Nanobody mutations against a Listeriaceae minor capsid protein

A tyrosine on one of the target's strands was the landmark of this site, with a proline-rich loop nearby and a stretch of threonines, isoleucine and methionines alongside. The target was a minor capsid protein from Listeriaceae, possibly just one domain of it, and the binder was a 116-residue nanobody. All structures and outcomes here are predictions from modelling, and none has been checked by experiment.

Target sequence: MSLRESFFDAIDAHLNASITMFSELRLSDLDIENQDIIFRFTPSPPGQRYFDRSRLKDFSFQIIVQHESRLTAMNTIEDITESLELSNGELVPDDGSFSLVGCEIYTEPTEIGKTDKNLFMWSAMFQAELSKN

Starting nanobody: QVQLQESGGGLVQAGGSLRLSCVASGRSISGDAVVWFRQAPGKERKFVAAILLSSINYAESVKGRFTISRDNAKNTVHLQMNSLKPEDTAVYYCHSGHVLTLDDYWGKGTQVTVSS

Folding the sequences together gives this model.
Amino acid sequence: MSLRESFFDAIDAHLNASITMFSELRLSDLDIENQDIIFRFTPSPPGQRYFDRSRLKDFSFQIIVQHESRLTAMNTIEDITESLELSNGELVPDDGSFSLVGCEIYTEPTEIGKTDKNLFMWSAMFQAELSKN
Amino acid sequence: QVQLQESGGGLVQAGGSLRLSCVASGRSISGDAVVWFRQAPGKERKFVAAILLSSINYAESVKGRFTISRDNAKNTVHLQMNSLKPEDTAVYYCHSGHVLTLDDYWGKGTQVTVSS
Repeated sequence: MSLRESFFDAIDAHLNASITMFSELRLSDLDIENQDIIFRFTPSPPGQRYFDRSRLKDFSFQIIVQHESRLTAMNTIEDITESLELSNGELVPDDGSFSLVGCEIYTEPTEIGKTDKNLFMWSAMFQAELSKN
Repeated sequence: QVQLQESGGGLVQAGGSLRLSCVASGRSISGDAVVWFRQAPGKERKFVAAILLSSINYAESVKGRFTISRDNAKNTVHLQMNSLKPEDTAVYYCHSGHVLTLDDYWGKGTQVTVSS
């Protein structure tokens, strides 16, 4: 299992344990046709990784919530955002592949538009730092 | 060809102010998440401030001192930095990412040096 997959699985497990969501979190490309909660890894900046510190990894990611109800989309991404403000050790992978240093939001929940199927789209963006085990 | 160019860095005494600009060409960044990062020597690149549409967020270490703003007519994002401290010394990078396609671009950075 890759470190990216382990990280996603840990996020998914944490959210399912801490909040109620109208659908499963999906590690997927954007799908504009369905009500959905989408997790996407986003590009990390080039200088963010120090090559001589190979155990430290930074993952940037985006959560997109799409729903026919604006209020449901907004409340869902706000709940996700609150749940994902995580400090050292607060995210534990089942396979023990990493220790969380921290996860913080850098783009607060924002309505970014509507799909052609009239789904309200909300986005938040996060940066996590992990230590590989 | 999309390019981001930072400007406005320099040397300033502690307590002073600088205004950074990130000017984009080749594509509109009005719908992008535009983020300032900074990197001090020997340290990881760290989040400073972000703007997406009307949403603005700051790193805790700069809240109340820094202000991010957007001028869509000039395809430009600014970072006003007040009450500068030596700890703010870093290369400041502008990043712009499209929130749907994830197309993204980095500027080359601008040096900010705050002397005591």

Residues are numbered sequentially along each chain, without an antibody numbering scheme. At the start, the binder's V35 and F47 lay against that tyrosine, target Y106. CDR2 covered the target strand region from I105 to I112, while the CDR3 backbone hydrogen-bonded to target R40 and Q62. Each step applied binder mutations to the working design, the best one up to that point, and was judged against it.

Step 1 combined N57L, V99S, L100H and D104I, and predicted affinity fell sharply. No reliable pose emerged. The mutations removed the amide through which N57 bonded to the backbone of target I105 and put polar groups where V99 and L100 had touched target I112. Either could have mattered, and the starting design was kept.

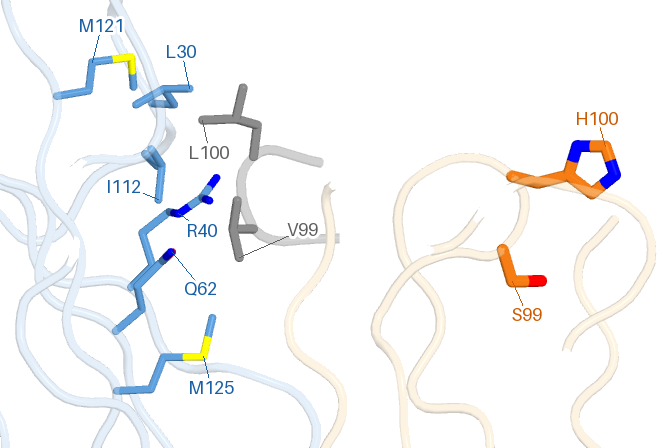
L100H and V99S, overlaid on the earlier pose near target R40, Q62 and I112, with old side chains gray, new ones orange and target residues blue. These views use one predicted model apiece and draw its polar contacts as dashes; some don't hold up in repeat predictions, and the text doesn't count them.

In step 2, L53I alone gave what was expected to be a much weaker binder. The CDR2 leucine had rested on target T110 and I112. Isoleucine is equally hydrophobic but branches closer to the backbone; with no dependable pose, the cause remained unclear.

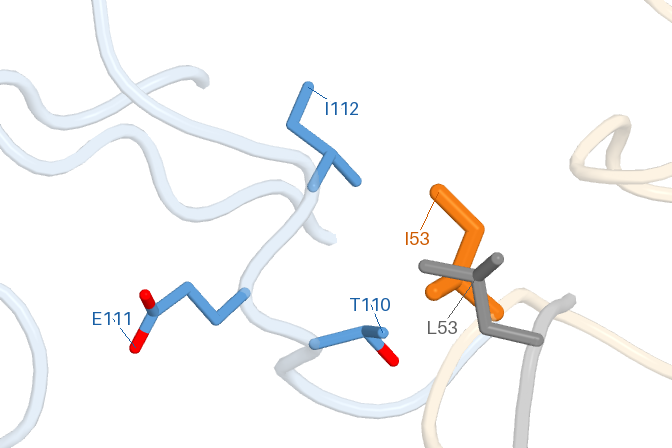
L53I, overlaid on the earlier pose beside target T110, E111 and I112.

Step 3 introduced I56P, and the modelled interface improved. Neither residue at this CDR2 position made lasting contact with the target. Elsewhere, binder F37 gained target P45 and Y106 and binder L52 gained target I112, while V35 lost Y106 and L100 lost I112. Proline restricts the backbone, so it may have acted by reshaping the loop. This variant became the working design.

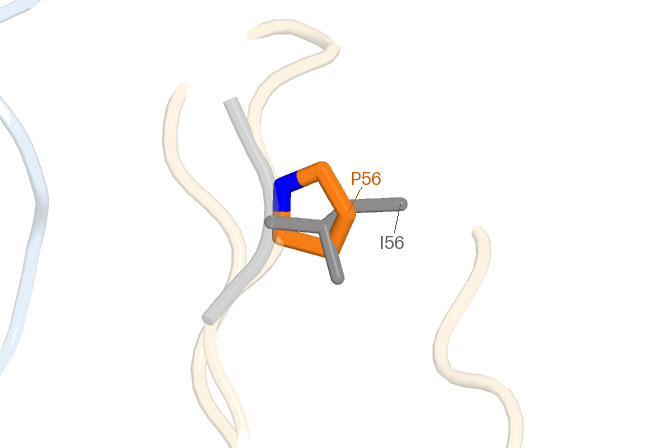
I56P, with no target residue close enough to be drawn.

Step 4 tried L53I on the new background, where it was computed to be unfavorable. Both side chains touched target T110, so the contacts did not explain the loss. Leucine stayed.

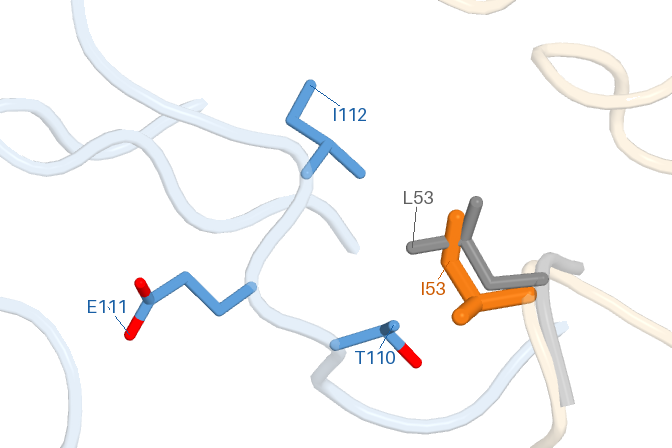
L53I beside target T110, E111 and I112.

With A33Y, S55G, V99T and L100F in step 5, the modelled interface deteriorated. The nanobody adopted a different pose. In CDR1, position 33 left target M125 for L30, R40 and Q62, and G55 made no steady contact. F100 moved over to target P45 and Y106, with a backbone bond to T107. The CDR3 backbone bonds to R40 and Q62 disappeared, and the new aromatic contacts apparently did not compensate.

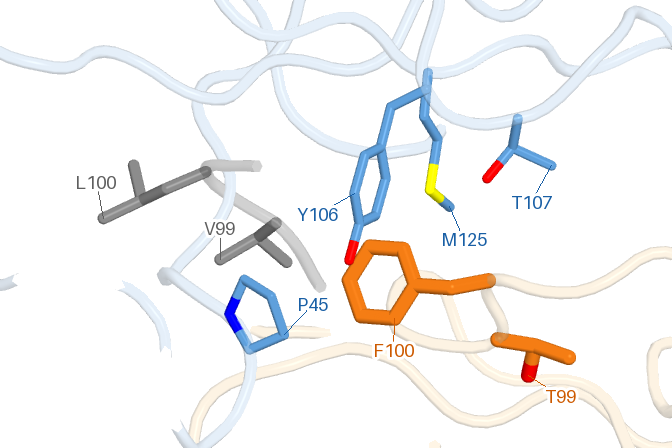
L100F and V99T near target P45, Y106, T107 and M125, with the old binder overlaid on the new pose.

Step 6, V99Y, was expected to reduce affinity greatly. V99 had fitted against target I112 and M125 while its backbone bonded to R40 and Q62. The variant could not be placed with confidence, which suggested too little room for a ring there.

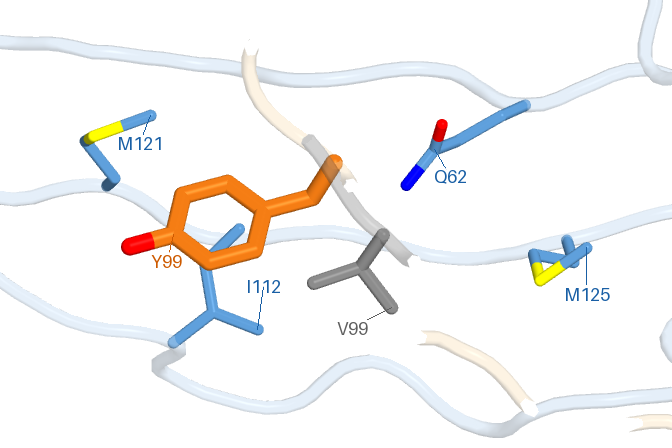
V99Y near target Q62, I112, M121 and M125.

L52W, L53F, N57T and L102M followed in step 7, with a steep drop in predicted affinity. The pose was unresolved. Large aromatics may have crowded the target's T107, T110 and I112, and threonine may have been too short to copy N57's bonds to the backbone of target I105 and Y106. The part played by L102M, at a position facing target R40 and T42, was unknown.

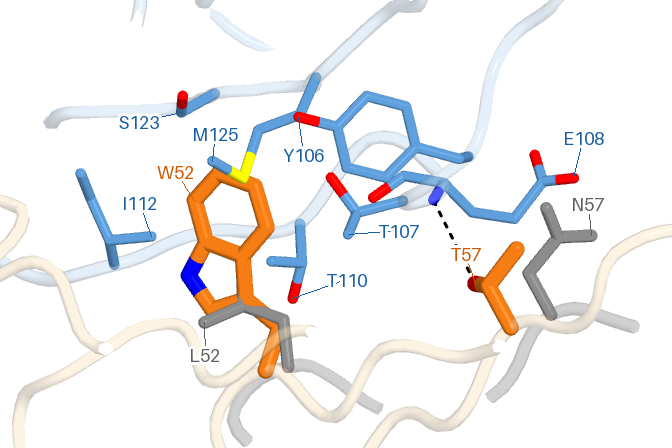
L52W and N57T near target Y106, T107, E108, T110 and I112.

Step 8 brought A50V, L53M, S55Y and D104S, which together were computed to be highly unfavorable. V50 pressed on target T107, M53 on T110 and I112, and Y55 on T110, whereas S104 only grazed P43. However, binder L52 lost target I112 and N57 lost its bond to I105. The extra bulk may have displaced CDR2 from its earlier fit.

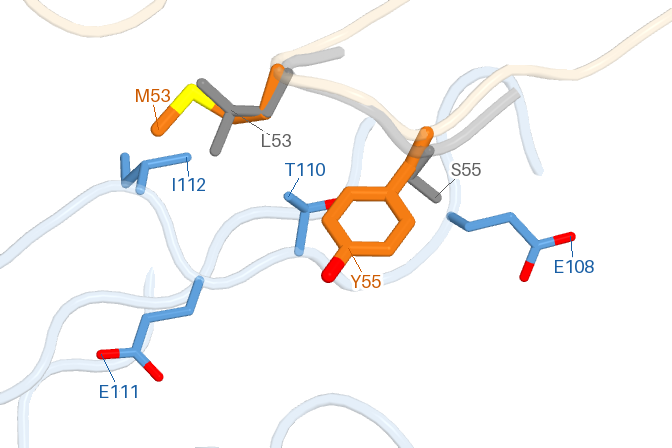
L53M and S55Y beside target E108, T110, E111 and I112.

The lone mutation of step 9, A33N, made the modelled interface deteriorate severely. Asparagine kept alanine's contact with target M125 and added a hydrogen bond to T107. Binder V35 regained target Y106, but F37 lost it, L53 left T110, and N57 lost its bond to I105. The larger side chain probably shifted its neighbors at a cost that the new bond could not repay.

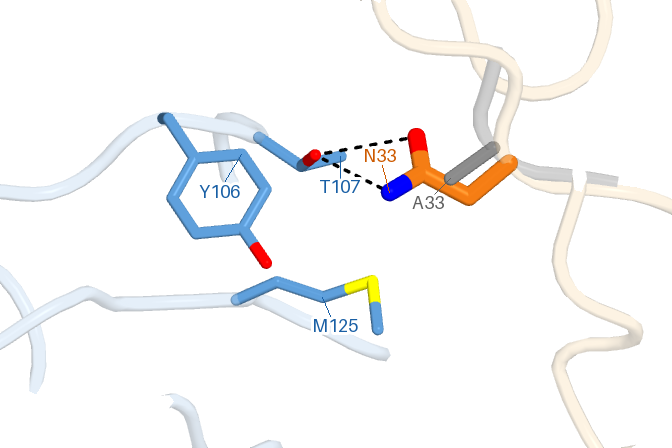
A33N near target Y106, T107 and M125.

In step 10, L53V, S55A, V99F and L102G yielded a far weaker predicted binder. No trustworthy pose was found. Phenylalanine at 99 recalled the tyrosine of step 6, and glycine removed the side chain that had lain on target R40 and T42, but their effects could not be separated from the CDR2 mutations.

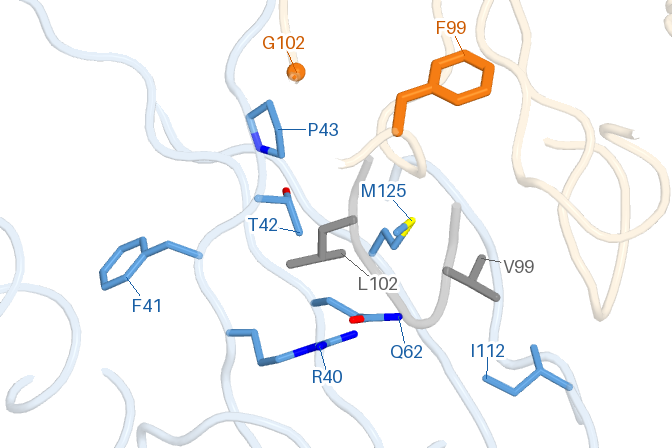
V99F and L102G, overlaid on the earlier pose near target R40, T42, Q62 and I112.

Step 11 tested L52H, N57F, V99I and D104E, and predicted affinity dropped a long way. The placement was again uncertain. Histidine made the contact with target T107, T110 and I112 more polar, and phenylalanine could not supply N57's hydrogen bonds. Both were plausible liabilities.

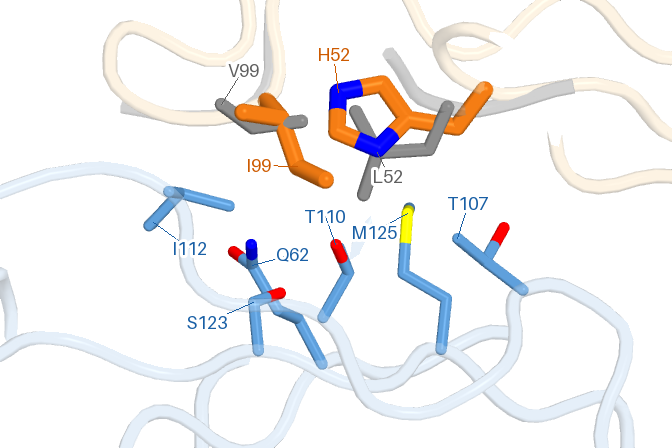
V99I and L52H near target Q62, T107, T110, I112 and M125.

The step 12 set, L52R, L53R, L100A and D104E, was expected to reduce affinity heavily. It gave no usable pose. Long, charged arginines likely suited the threonine and isoleucine surface poorly, and alanine had less reach toward target L30.

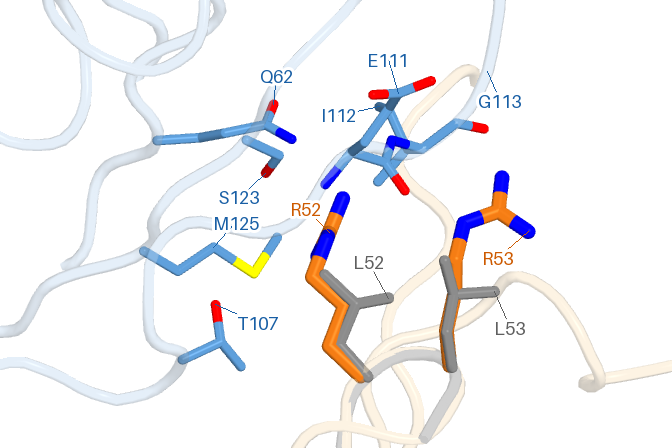
L52R and L53R, overlaid on the earlier pose near target T107, E111 and I112.

For A33L, L52K, L100T and L102V in step 13, the computed effect was strongly unfavorable. Without a settled pose, the cause could only be inferred. The set enlarged position 33, put a charge at 52, and shortened the CDR3 leucines facing target L30, R40 and T42.

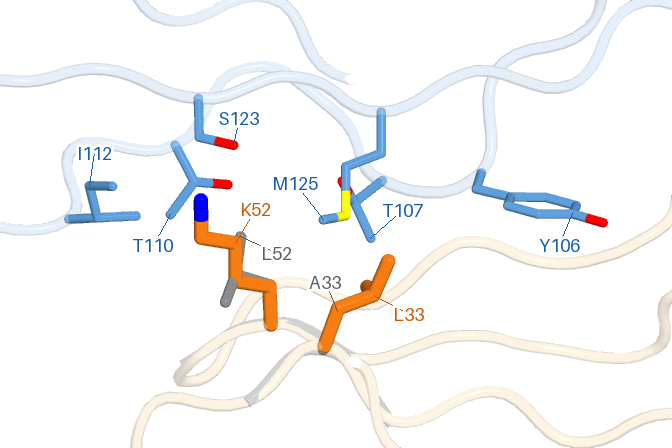
L52K and A33L, overlaid on the earlier pose near target T107, T110, I112 and M125.

Step 14 made A33S, S54E, S55A and G97L, leaving predicted affinity about level. S33 bonded to target T107 and still touched M125, E54 had no steady partner, and A55 brushed T110. In CDR3, L97 gained target T42, P43 and M125. These added contacts brought no net benefit, and the I56P variant remained the working design.

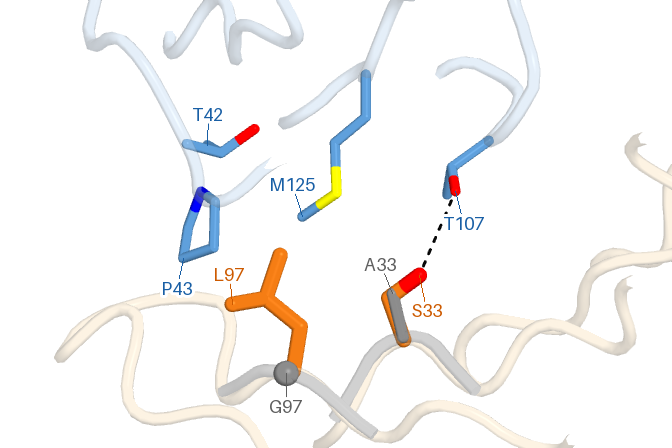
A33S and G97L near target T42, P43, T107 and M125.

Step 15 combined L53I, S54E, S55R and D104F, and predicted affinity rose. Where serine had scarcely reached the target, R55 lay against the acidic E108 and bonded to the backbone of P109. F104 extended aspartate's contact with target P43 to T42 and M125, a largely nonpolar patch suited to a ring. Binder Q39 also gained a bond to the backbone of target Q48. I53 still touched T110, and E54 had no lasting contact. R55 and F104 were the likeliest contributors, especially as L53I alone had been unfavorable, but neither was isolated. All four mutations entered the working design.

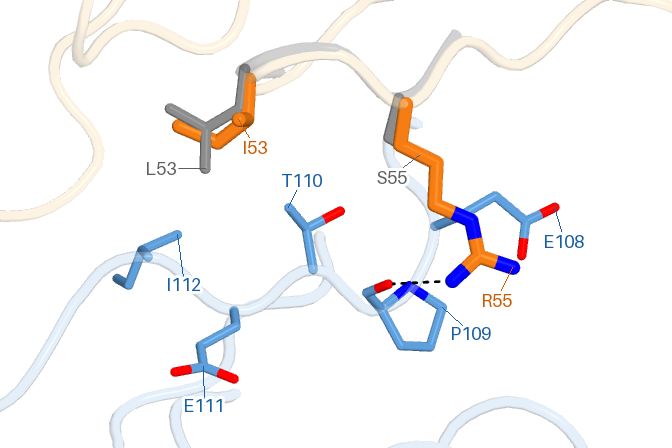
S55R and L53I beside target E108, P109, T110 and I112.

In step 16, L100V was expected to make a weaker binder. Valine kept target L30 and the backbone bond to R40 but no longer reached M121. Binder Q39 lost its bond to target Q48, and binder E44 its salt bridge to target R53, although E44 gained target F51 and N57 gained packing on Y106. Leucine's extra length seemed useful, and it was retained.

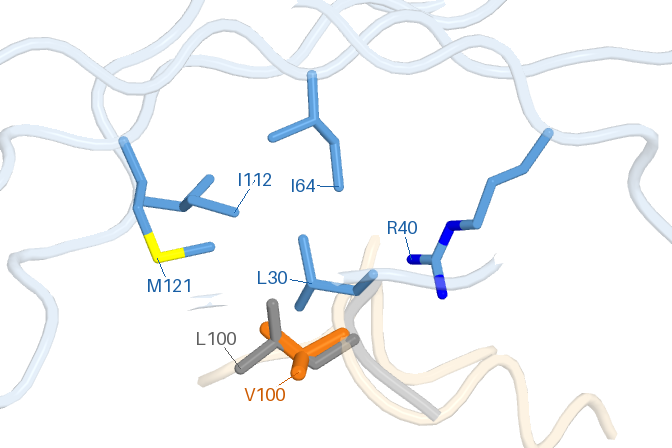
L100V near target L30, R40, I64, I112 and M121.

The best design overall came from step 15 and carried L53I, S54E, S55R, I56P and D104F. It was expected to be a much stronger binder than the start, with moderate confidence in its modelled interface.

Final nanobody: QVQLQESGGGLVQAGGSLRLSCVASGRSISGDAVVWFRQAPGKERKFVAAILIERPNYAESVKGRFTISRDNAKNTVHLQMNSLKPEDTAVYYCHSGHVLTLDFYWGKGTQVTVSS

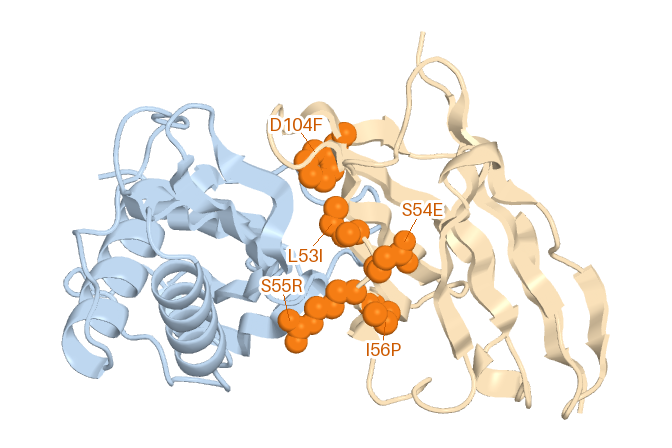
The final complex, with the target pale blue, the binder pale orange and side chains that differ from the start as orange spheres.

Against this target, the predictions favored a compact, aliphatic CDR3 tip: valine at 99 and leucine at 100, covering target L30, I112, M121 and M125 while their backbone bonded to R40 and Q62. Proline at 56 was the only mutation favorable by itself. The best design also had arginine at 55 beside target E108 and phenylalanine at 104 over T42, P43 and M125, supported only as part of a set. It kept a small residue at 33, leucines at 52 and 102, and asparagine at 57 for the backbone of target I105 and Y106, though 52, 57 and 102 were never varied alone. In the framework, F37 and F47 covered target Y106, and E44 paired with target R49 and R53.

The predictions argued against a ring at 99, a shorter side chain at 100, and anything much larger than alanine at 33. Sets with bulky or charged residues at 52 also fared badly. New contacts tended not to pay when they came at the expense of existing hydrogen bonds to or from a backbone.